Mutations in a nanobody designed against an S4 domain-containing protein

The target was an RNA-binding S4 domain-containing protein from Actinomycetota, with the sequence: MTSEPVIEVPIHDDAIRLGQLLKLSGVVEDGAEARELIQTGRVSVDGEVETRRAHQVAPGSRVELPGVVLTVVHAGTES

The starting nanobody, numbered sequentially along its chain rather than by an antibody scheme, was: QVQLQESGGGLVQPGGSLRLSCAASGSISHIIRMGWYRQTPGNQRELVATILNDGTTEYADSLKGRFTISRENAENTVYLQMNSLKPEDTAIYYCKYLIILSRTRVEHYWGQGTQVTVSS

Computed backbone of the complex, before any changes:
């Protein structure tokens, strides 16, 4: 059984819009792909499906999408 | 340093079948998703099907039941079986791999495309 890989996404601010998070992480190629994934219910934030691209995501959150998990961290953490 | 090689396209009559394949070579660490997209002139690429590392598949709604995506575990190869082909399936078909390069980096790799033409 393979576990889903985890990508760490450092952000400089206290939060990032979900659509921008997907673009920053590199898992989508552009904003249209991010919008499609989010609006069709394929993205979860901290266990809940989120369909709004403007939803704010803070460090410490776990974002799931097909085949991968993003963990949002604050830029400058020593982990 | 991943290269994708597509094959299996061509000319087929309506009602016919084709099997596309896409082999990935090079230094491949971890594949998140493999998939097929298609494009007609003047339009954006559209999703045909995707398959995840755990075998989970997803299809464009209009193609469900006619097209089947599968993968070959030992070869980093993805296939698209296309049955009951219609003229509206005529397009350039592209394979795409989404690959993790490191804990913080992913990359998108696209094939060059293979033409599928369905014509009487």
């Amino acid at each position: 059984m393979t576990s889903e890989p985890v990508i760490e996404v450092p952000i400089h601010d206290d939060a990032i819009r979900l659509g921008q998070l997907l673009k920053l992480s590199g898992v989508v190629e552009d904003g249209a792909e991010a919008r499609e994934l989010i609006q069709t219910g394929r993205v979860s934030v901290d266990g809940e499906v989120e369909t709004r691209r403007a939803h704010q995501v803070a460090p410490g959150s776990r974002v799931e999408l097909p085949g991968v998990v993003l963990t949002v961290v604050h830029a400058g953490t020593e982990s | 340093q991943v290269q994708l090689q597509e094959s299996g396209g061509g000319l087929v009559q309506p009602g016919g079948s084709l099997r596309l394949s896409c082999a990935a070579s090079g230094s491949i660490s971890h594949i998140i998703r493999m998939g097929w997209y298609r494009q007609t002139p003047g339009n954006q690429r559209e999703l045909v099907a995707t398959i995840l590392n755990d075998g989970t598949t997803e299809y464009a709604d209009s193609l469900k039941g006619r097209f089947t995506i599968s993968r070959e575990n030992a070869e980093n190869t993805v296939y698209l079986q296309m049955n009951s082909l219609k003229p509206e399936d005529t397009a350039i078909y592209y394979c795409k791999y989404l690959i993790i390069l490191s804990r913080t980096r992913v990359e998108h790799y696209w094939g060059q495309g293979t033409q599928v033409t369905v014509s009487s």

Binding was never measured, and every structure and outcome described here is a computational prediction.

The first mutant, R103->K in CDR3, left predicted binding unchanged. Lysine kept the backbone hydrogen bond and packing that arginine had made with target E8 and added a salt bridge to it, while binder K96 lost its bridge to target E33. Either long, positive side chain appeared to suit this acidic neighbor. The starting nanobody remained the working design.

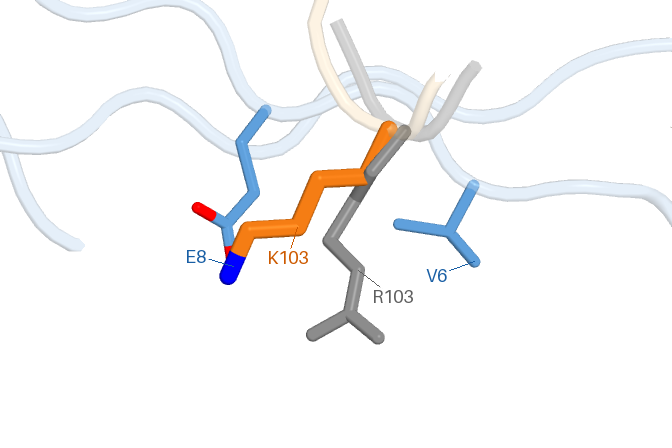
R103->K beside target V6 and E8, with the old side chain in gray, the new one in orange and target residues in blue. In every panel, a dashed line is a polar contact in that particular model; the text counts only contacts that most of the models share.

The CDR3 mutation L98->D was expected to reduce affinity. Leucine had only grazed target G26 and V27, and aspartate made no lasting contact. Binder V106 gained a backbone hydrogen bond to target S25, but the binder's I32 and K96 lost contact with target G67 and E33, respectively. A carboxylate was probably a poor match for a nonpolar patch so near target E29.

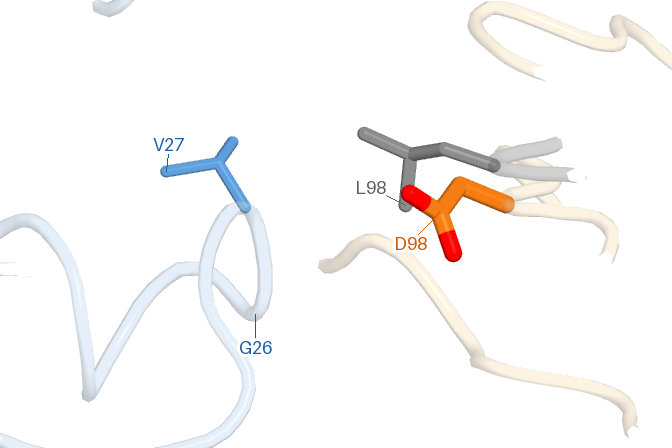
L98->D with target G26 and V27.

With S102->R, also in CDR3, predicted binding stayed about the same. Serine had brushed target I7, whereas arginine found no stable partner, and binder R103 lost its backbone hydrogen bond to target E8. The mutation was not retained.

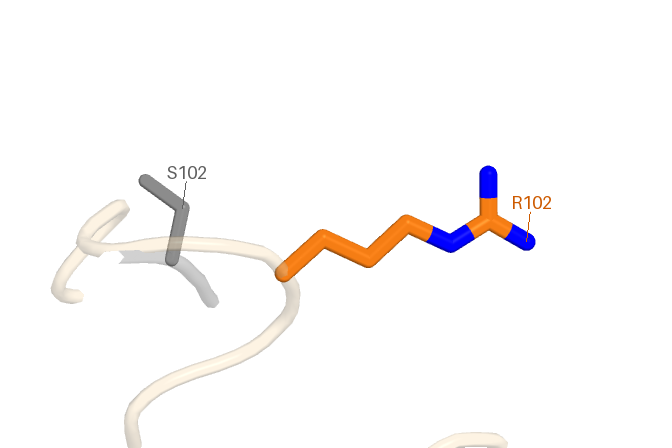
S102->R, with no target residue near enough to be drawn.

Combining D54->T in CDR2 with K96->D in CDR3 greatly reduced predicted binding. The complex could no longer be modelled with confidence. D54 had made no persistent contact, but K96 had formed salt bridges with target E29 and E33. Repulsion between aspartate and these glutamates was the likeliest cause, although neither mutation was tested alone.

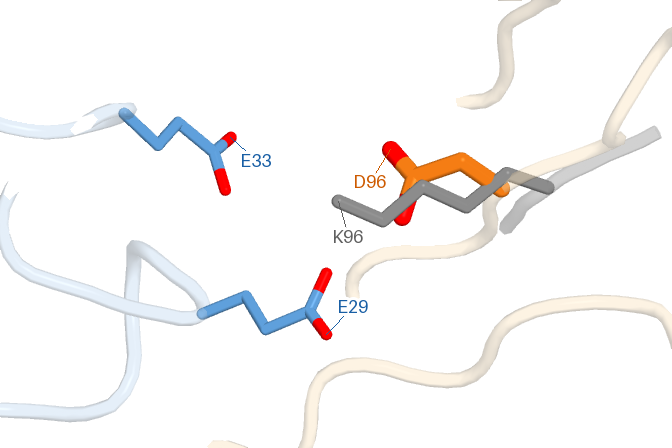
K96->D with target E29 and E33.

A mutant carrying E58->I in CDR2 and H108->W in CDR3 had lower predicted affinity. Isoleucine gave up the salt bridge and packing with target R42. Tryptophan, like histidine, hydrogen-bonded to the backbone of target G26 and lay against V28 and E29. Binder Y37 replaced W110 as a partner of target E29, binder N53 reached the backbone of target G67, and K96 lost its bridge to target E33. Either the missing charge or the bulkier ring could have been responsible.

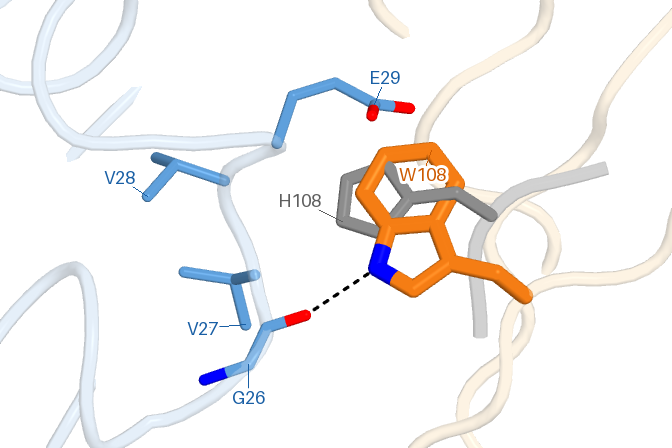
H108->W with target G26, V27, V28 and E29.

Predicted binding was reduced by L98->G together with R103->H. Glycine removed the light contact with target G26 and V27, and histidine kept the backbone bond to target E8 but not the packing. The nanobody shifted: its I32 left target G67 and V68 and its R33 left the P66 backbone, while its N53 and R105 met target G67 and S25, respectively. The smaller side chains may have held CDR3 less firmly in place.

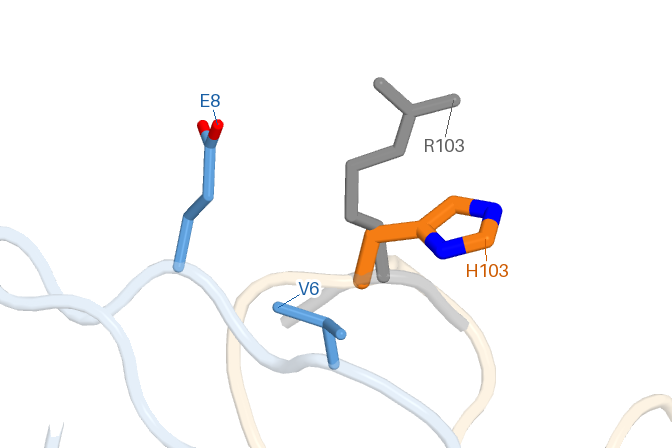
R103->H with target V6 and E8.

The pair R103->Y and V106->Q was expected to reduce affinity sharply. No reliable binding arrangement emerged. Valine had rested against target I7, G26 and V27, a largely nonpolar surface unlikely to satisfy a glutamine amide, and tyrosine removed the positive charge beside target E8. Their separate effects could not be resolved.

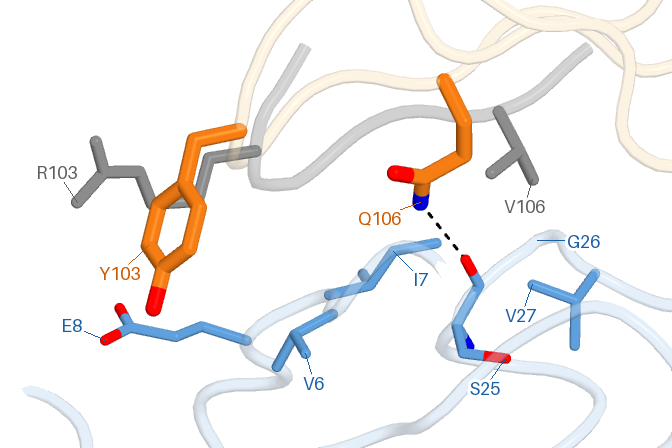
V106->Q and R103->Y with target V6, I7, E8, S25, G26 and V27.

When L52->M in CDR2 was paired with L98->V, predicted affinity fell. Methionine kept contact with target P66 but not G67, and the shorter valine grazed target G26 without reaching V27. Binder I32 and R33 again lost their contacts with the target's P66 to V68 segment, suggesting that one or both leucines helped seat the nanobody.

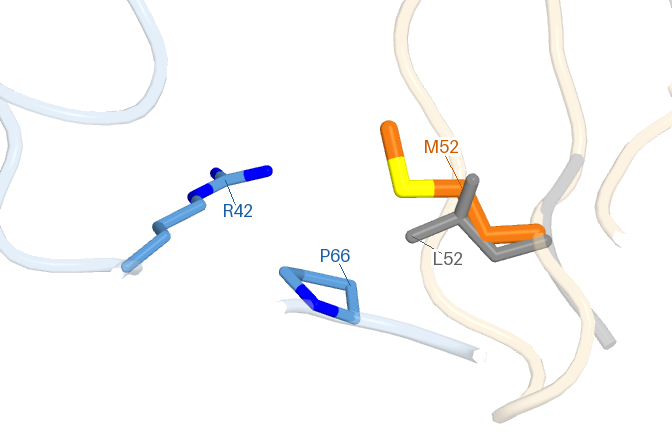
L52->M with target R42 and P66, the old binder superimposed on the new pose.

On its own, R103->F reduced predicted binding. Phenylalanine only skimmed target V6, I7 and E8 and lacked the backbone hydrogen bond to E8, and binder V106 came away from target I7. Since lysine had been tolerated, this strand seemed to prefer a flexible, positive side chain to a ring.

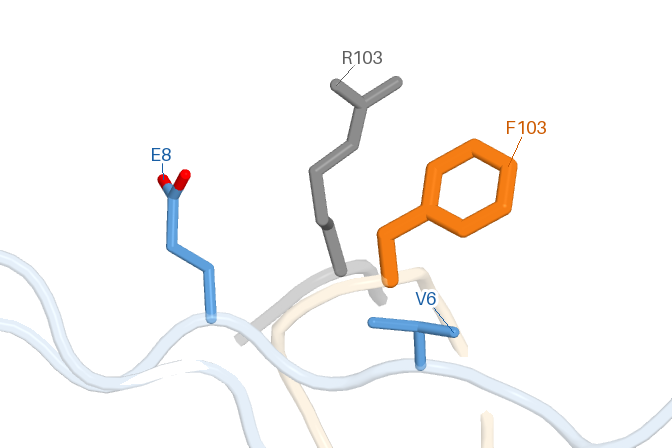
R103->F with target V6 and E8.

The CDR1 mutation I32->G made no appreciable difference to predicted affinity. Isoleucine had lain against target G67 and V68, whereas glycine kept only a faint contact with G67. That packing therefore seemed dispensable, and its loss was unlikely to explain the earlier declines by itself.

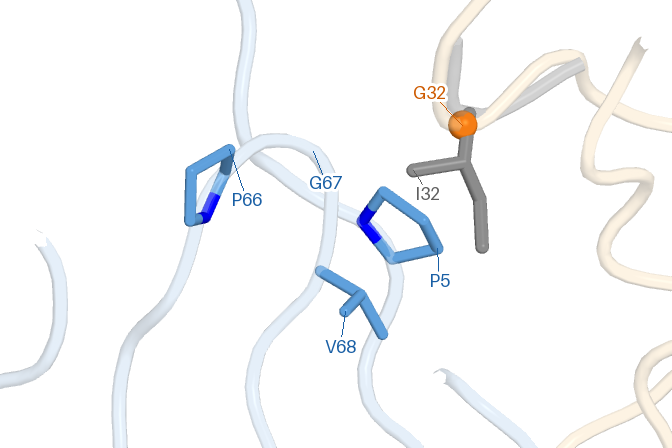
I32->G with target P5, P66, G67 and V68.

For D54->S with V106->L, predicted binding was unchanged. Position 54 still had no regular partner, and leucine covered target I7, G26 and V27 as valine had. The patch apparently accepted a somewhat larger aliphatic side chain. The working design was still the starting sequence.

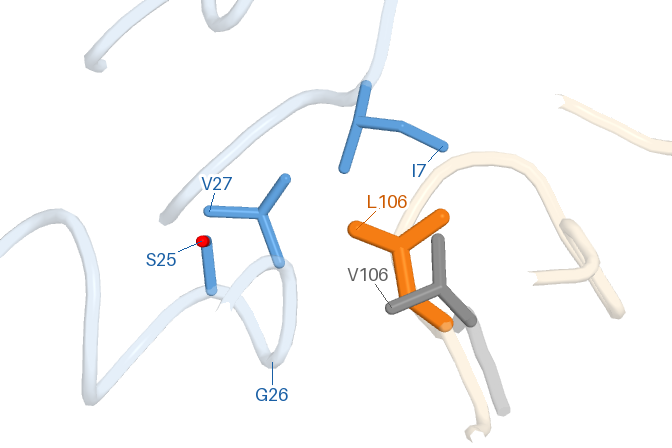
V106->L with target I7, S25, G26 and V27.

Together, S29->L and H30->F in CDR1 were expected to enhance affinity. Binder position 29 had no lasting contact before or after, while phenylalanine took the place of histidine against target P5. A nonpolar aromatic ring plausibly suited the proline better, though the leucine may also have contributed. The gain came despite the loss of binder R33's hydrogen bond to target P66 and K96's bridge to target E33. This mutant became the working design, in which binder R33 paired with target E33.

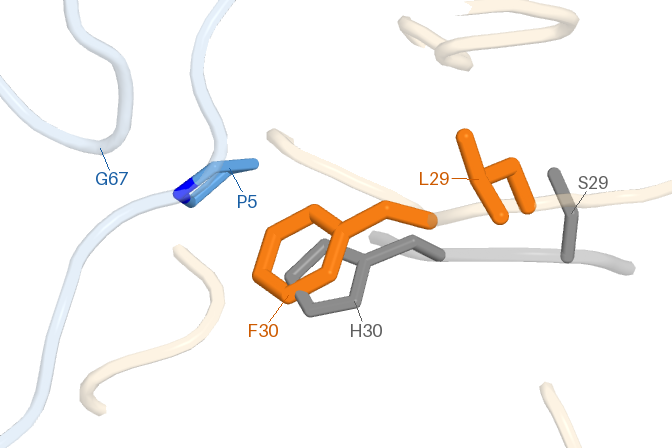
H30->F and S29->L with target P5 and G67.

On this background, L52->V with K96->R lowered predicted affinity. Valine still contacted target P66. Arginine bridged both target E29 and E33 but lost the packing that lysine had made against E29, and binder R33 returned from target E33 to the P66 backbone. The new bridge may simply have displaced an existing one, though the shorter side chain at 52 could also have mattered. Both mutations were discarded.

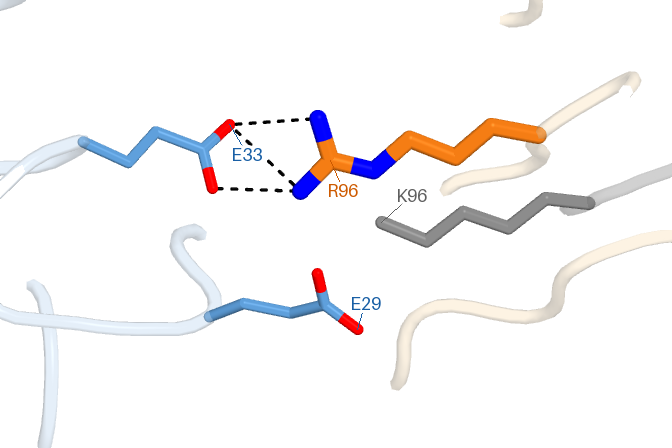
K96->R with target E29 and E33.

Predicted binding was improved by E107->R in CDR3. Neither side chain made a persistent contact with the target, but the neighboring binder H108 gained a hydrogen bond to the backbone of target V27. The effect was presumably indirect, through a small adjustment of the loop or a better charge match to this acidic target. The mutation joined L29 and F30 in the working design.

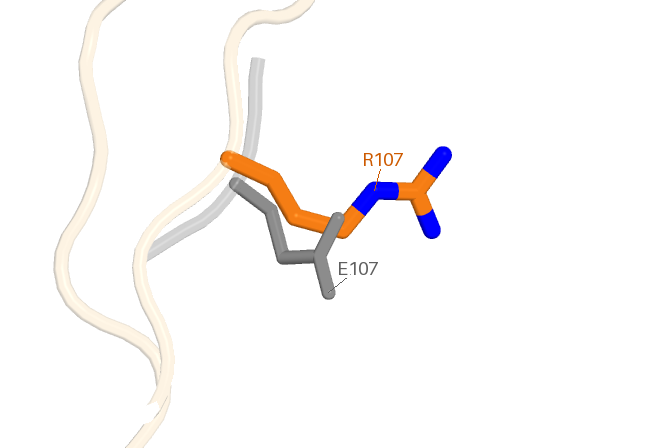
E107->R, with no target residue within drawing distance.

Introducing V106->P and H108->R caused a large drop in predicted affinity. Proline kept target I7 and G26 but lost V27. Arginine formed a salt bridge with target E29 and bonded to the G26 and V28 backbone, at the cost of histidine's bond to V27 and its packing on V28 and E29. Binder R33 and R105 found new backbone partners, but I32 left target G67 and V68, and binder E58 lost its bridge to target R42. Proline may have distorted the loop, or arginine may have fitted less closely than the ring.

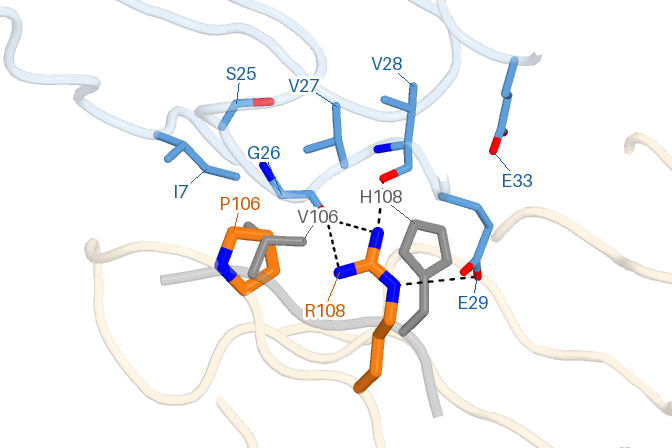
H108->R and V106->P with target I7, S25, G26, V27, V28, E29 and E33.

With F30->L in CDR1 and T104->W in CDR3, predicted binding was much reduced. Leucine still lay against target P5, but tryptophan made only marginal contact with target E8, where threonine had packed. Excess bulk at 104 or the missing ring at 30 may have mattered, although these modest contact changes did not explain so large a decline.

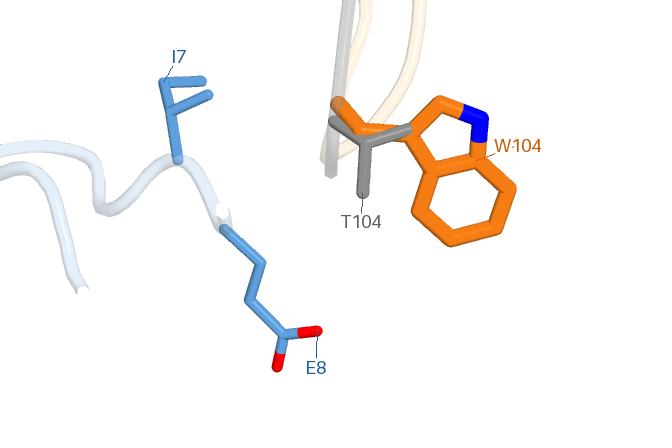
T104->W with target I7 and E8.

The best design thus carried S29->L, H30->F and E107->R. Its interface was modelled with confidence, and its predicted binding was far better than that of the starting nanobody. Its sequence was: QVQLQESGGGLVQPGGSLRLSCAASGSILFIIRMGWYRQTPGNQRELVATILNDGTTEYADSLKGRFTISRENAENTVYLQMNSLKPEDTAIYYCKYLIILSRTRVRHYWGQGTQVTVSS

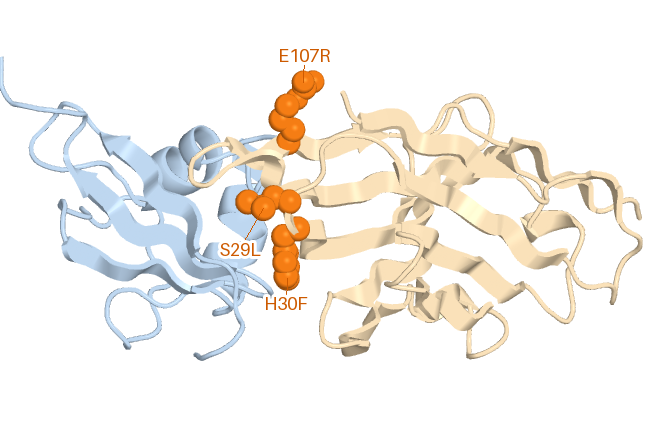
The final complex, with the target in pale blue, the binder in pale orange and the side chains that differ from the start as orange spheres.

Overall, the predictions favored nonpolar side chains over the target's P5, I7, G26 and V27: F30 (introduced with L29), L98, I100, and valine or leucine at binder position 106. They favored positive charge toward the target's glutamates, with arginine or lysine at 103 beside E8, K96 against E29, R33 against E33, and arginine at 107 despite its lack of direct contact. Binder H108 bonded to the target's G26 and V27 backbone, W110 to E29 and E58 to R42, while L52 and T104 rested against target P66 and E8, respectively. Binder positions 32 and 102 tolerated the substitutions tried, as did 54 for serine.

The predictions argued most directly against aspartate at 98 and phenylalanine at 103. On the less certain evidence of paired mutations, they also disfavored an acid at 96, a smaller side chain at 98, glutamine or proline at 106, tryptophan at 104, and replacement of L52, E58 or H108.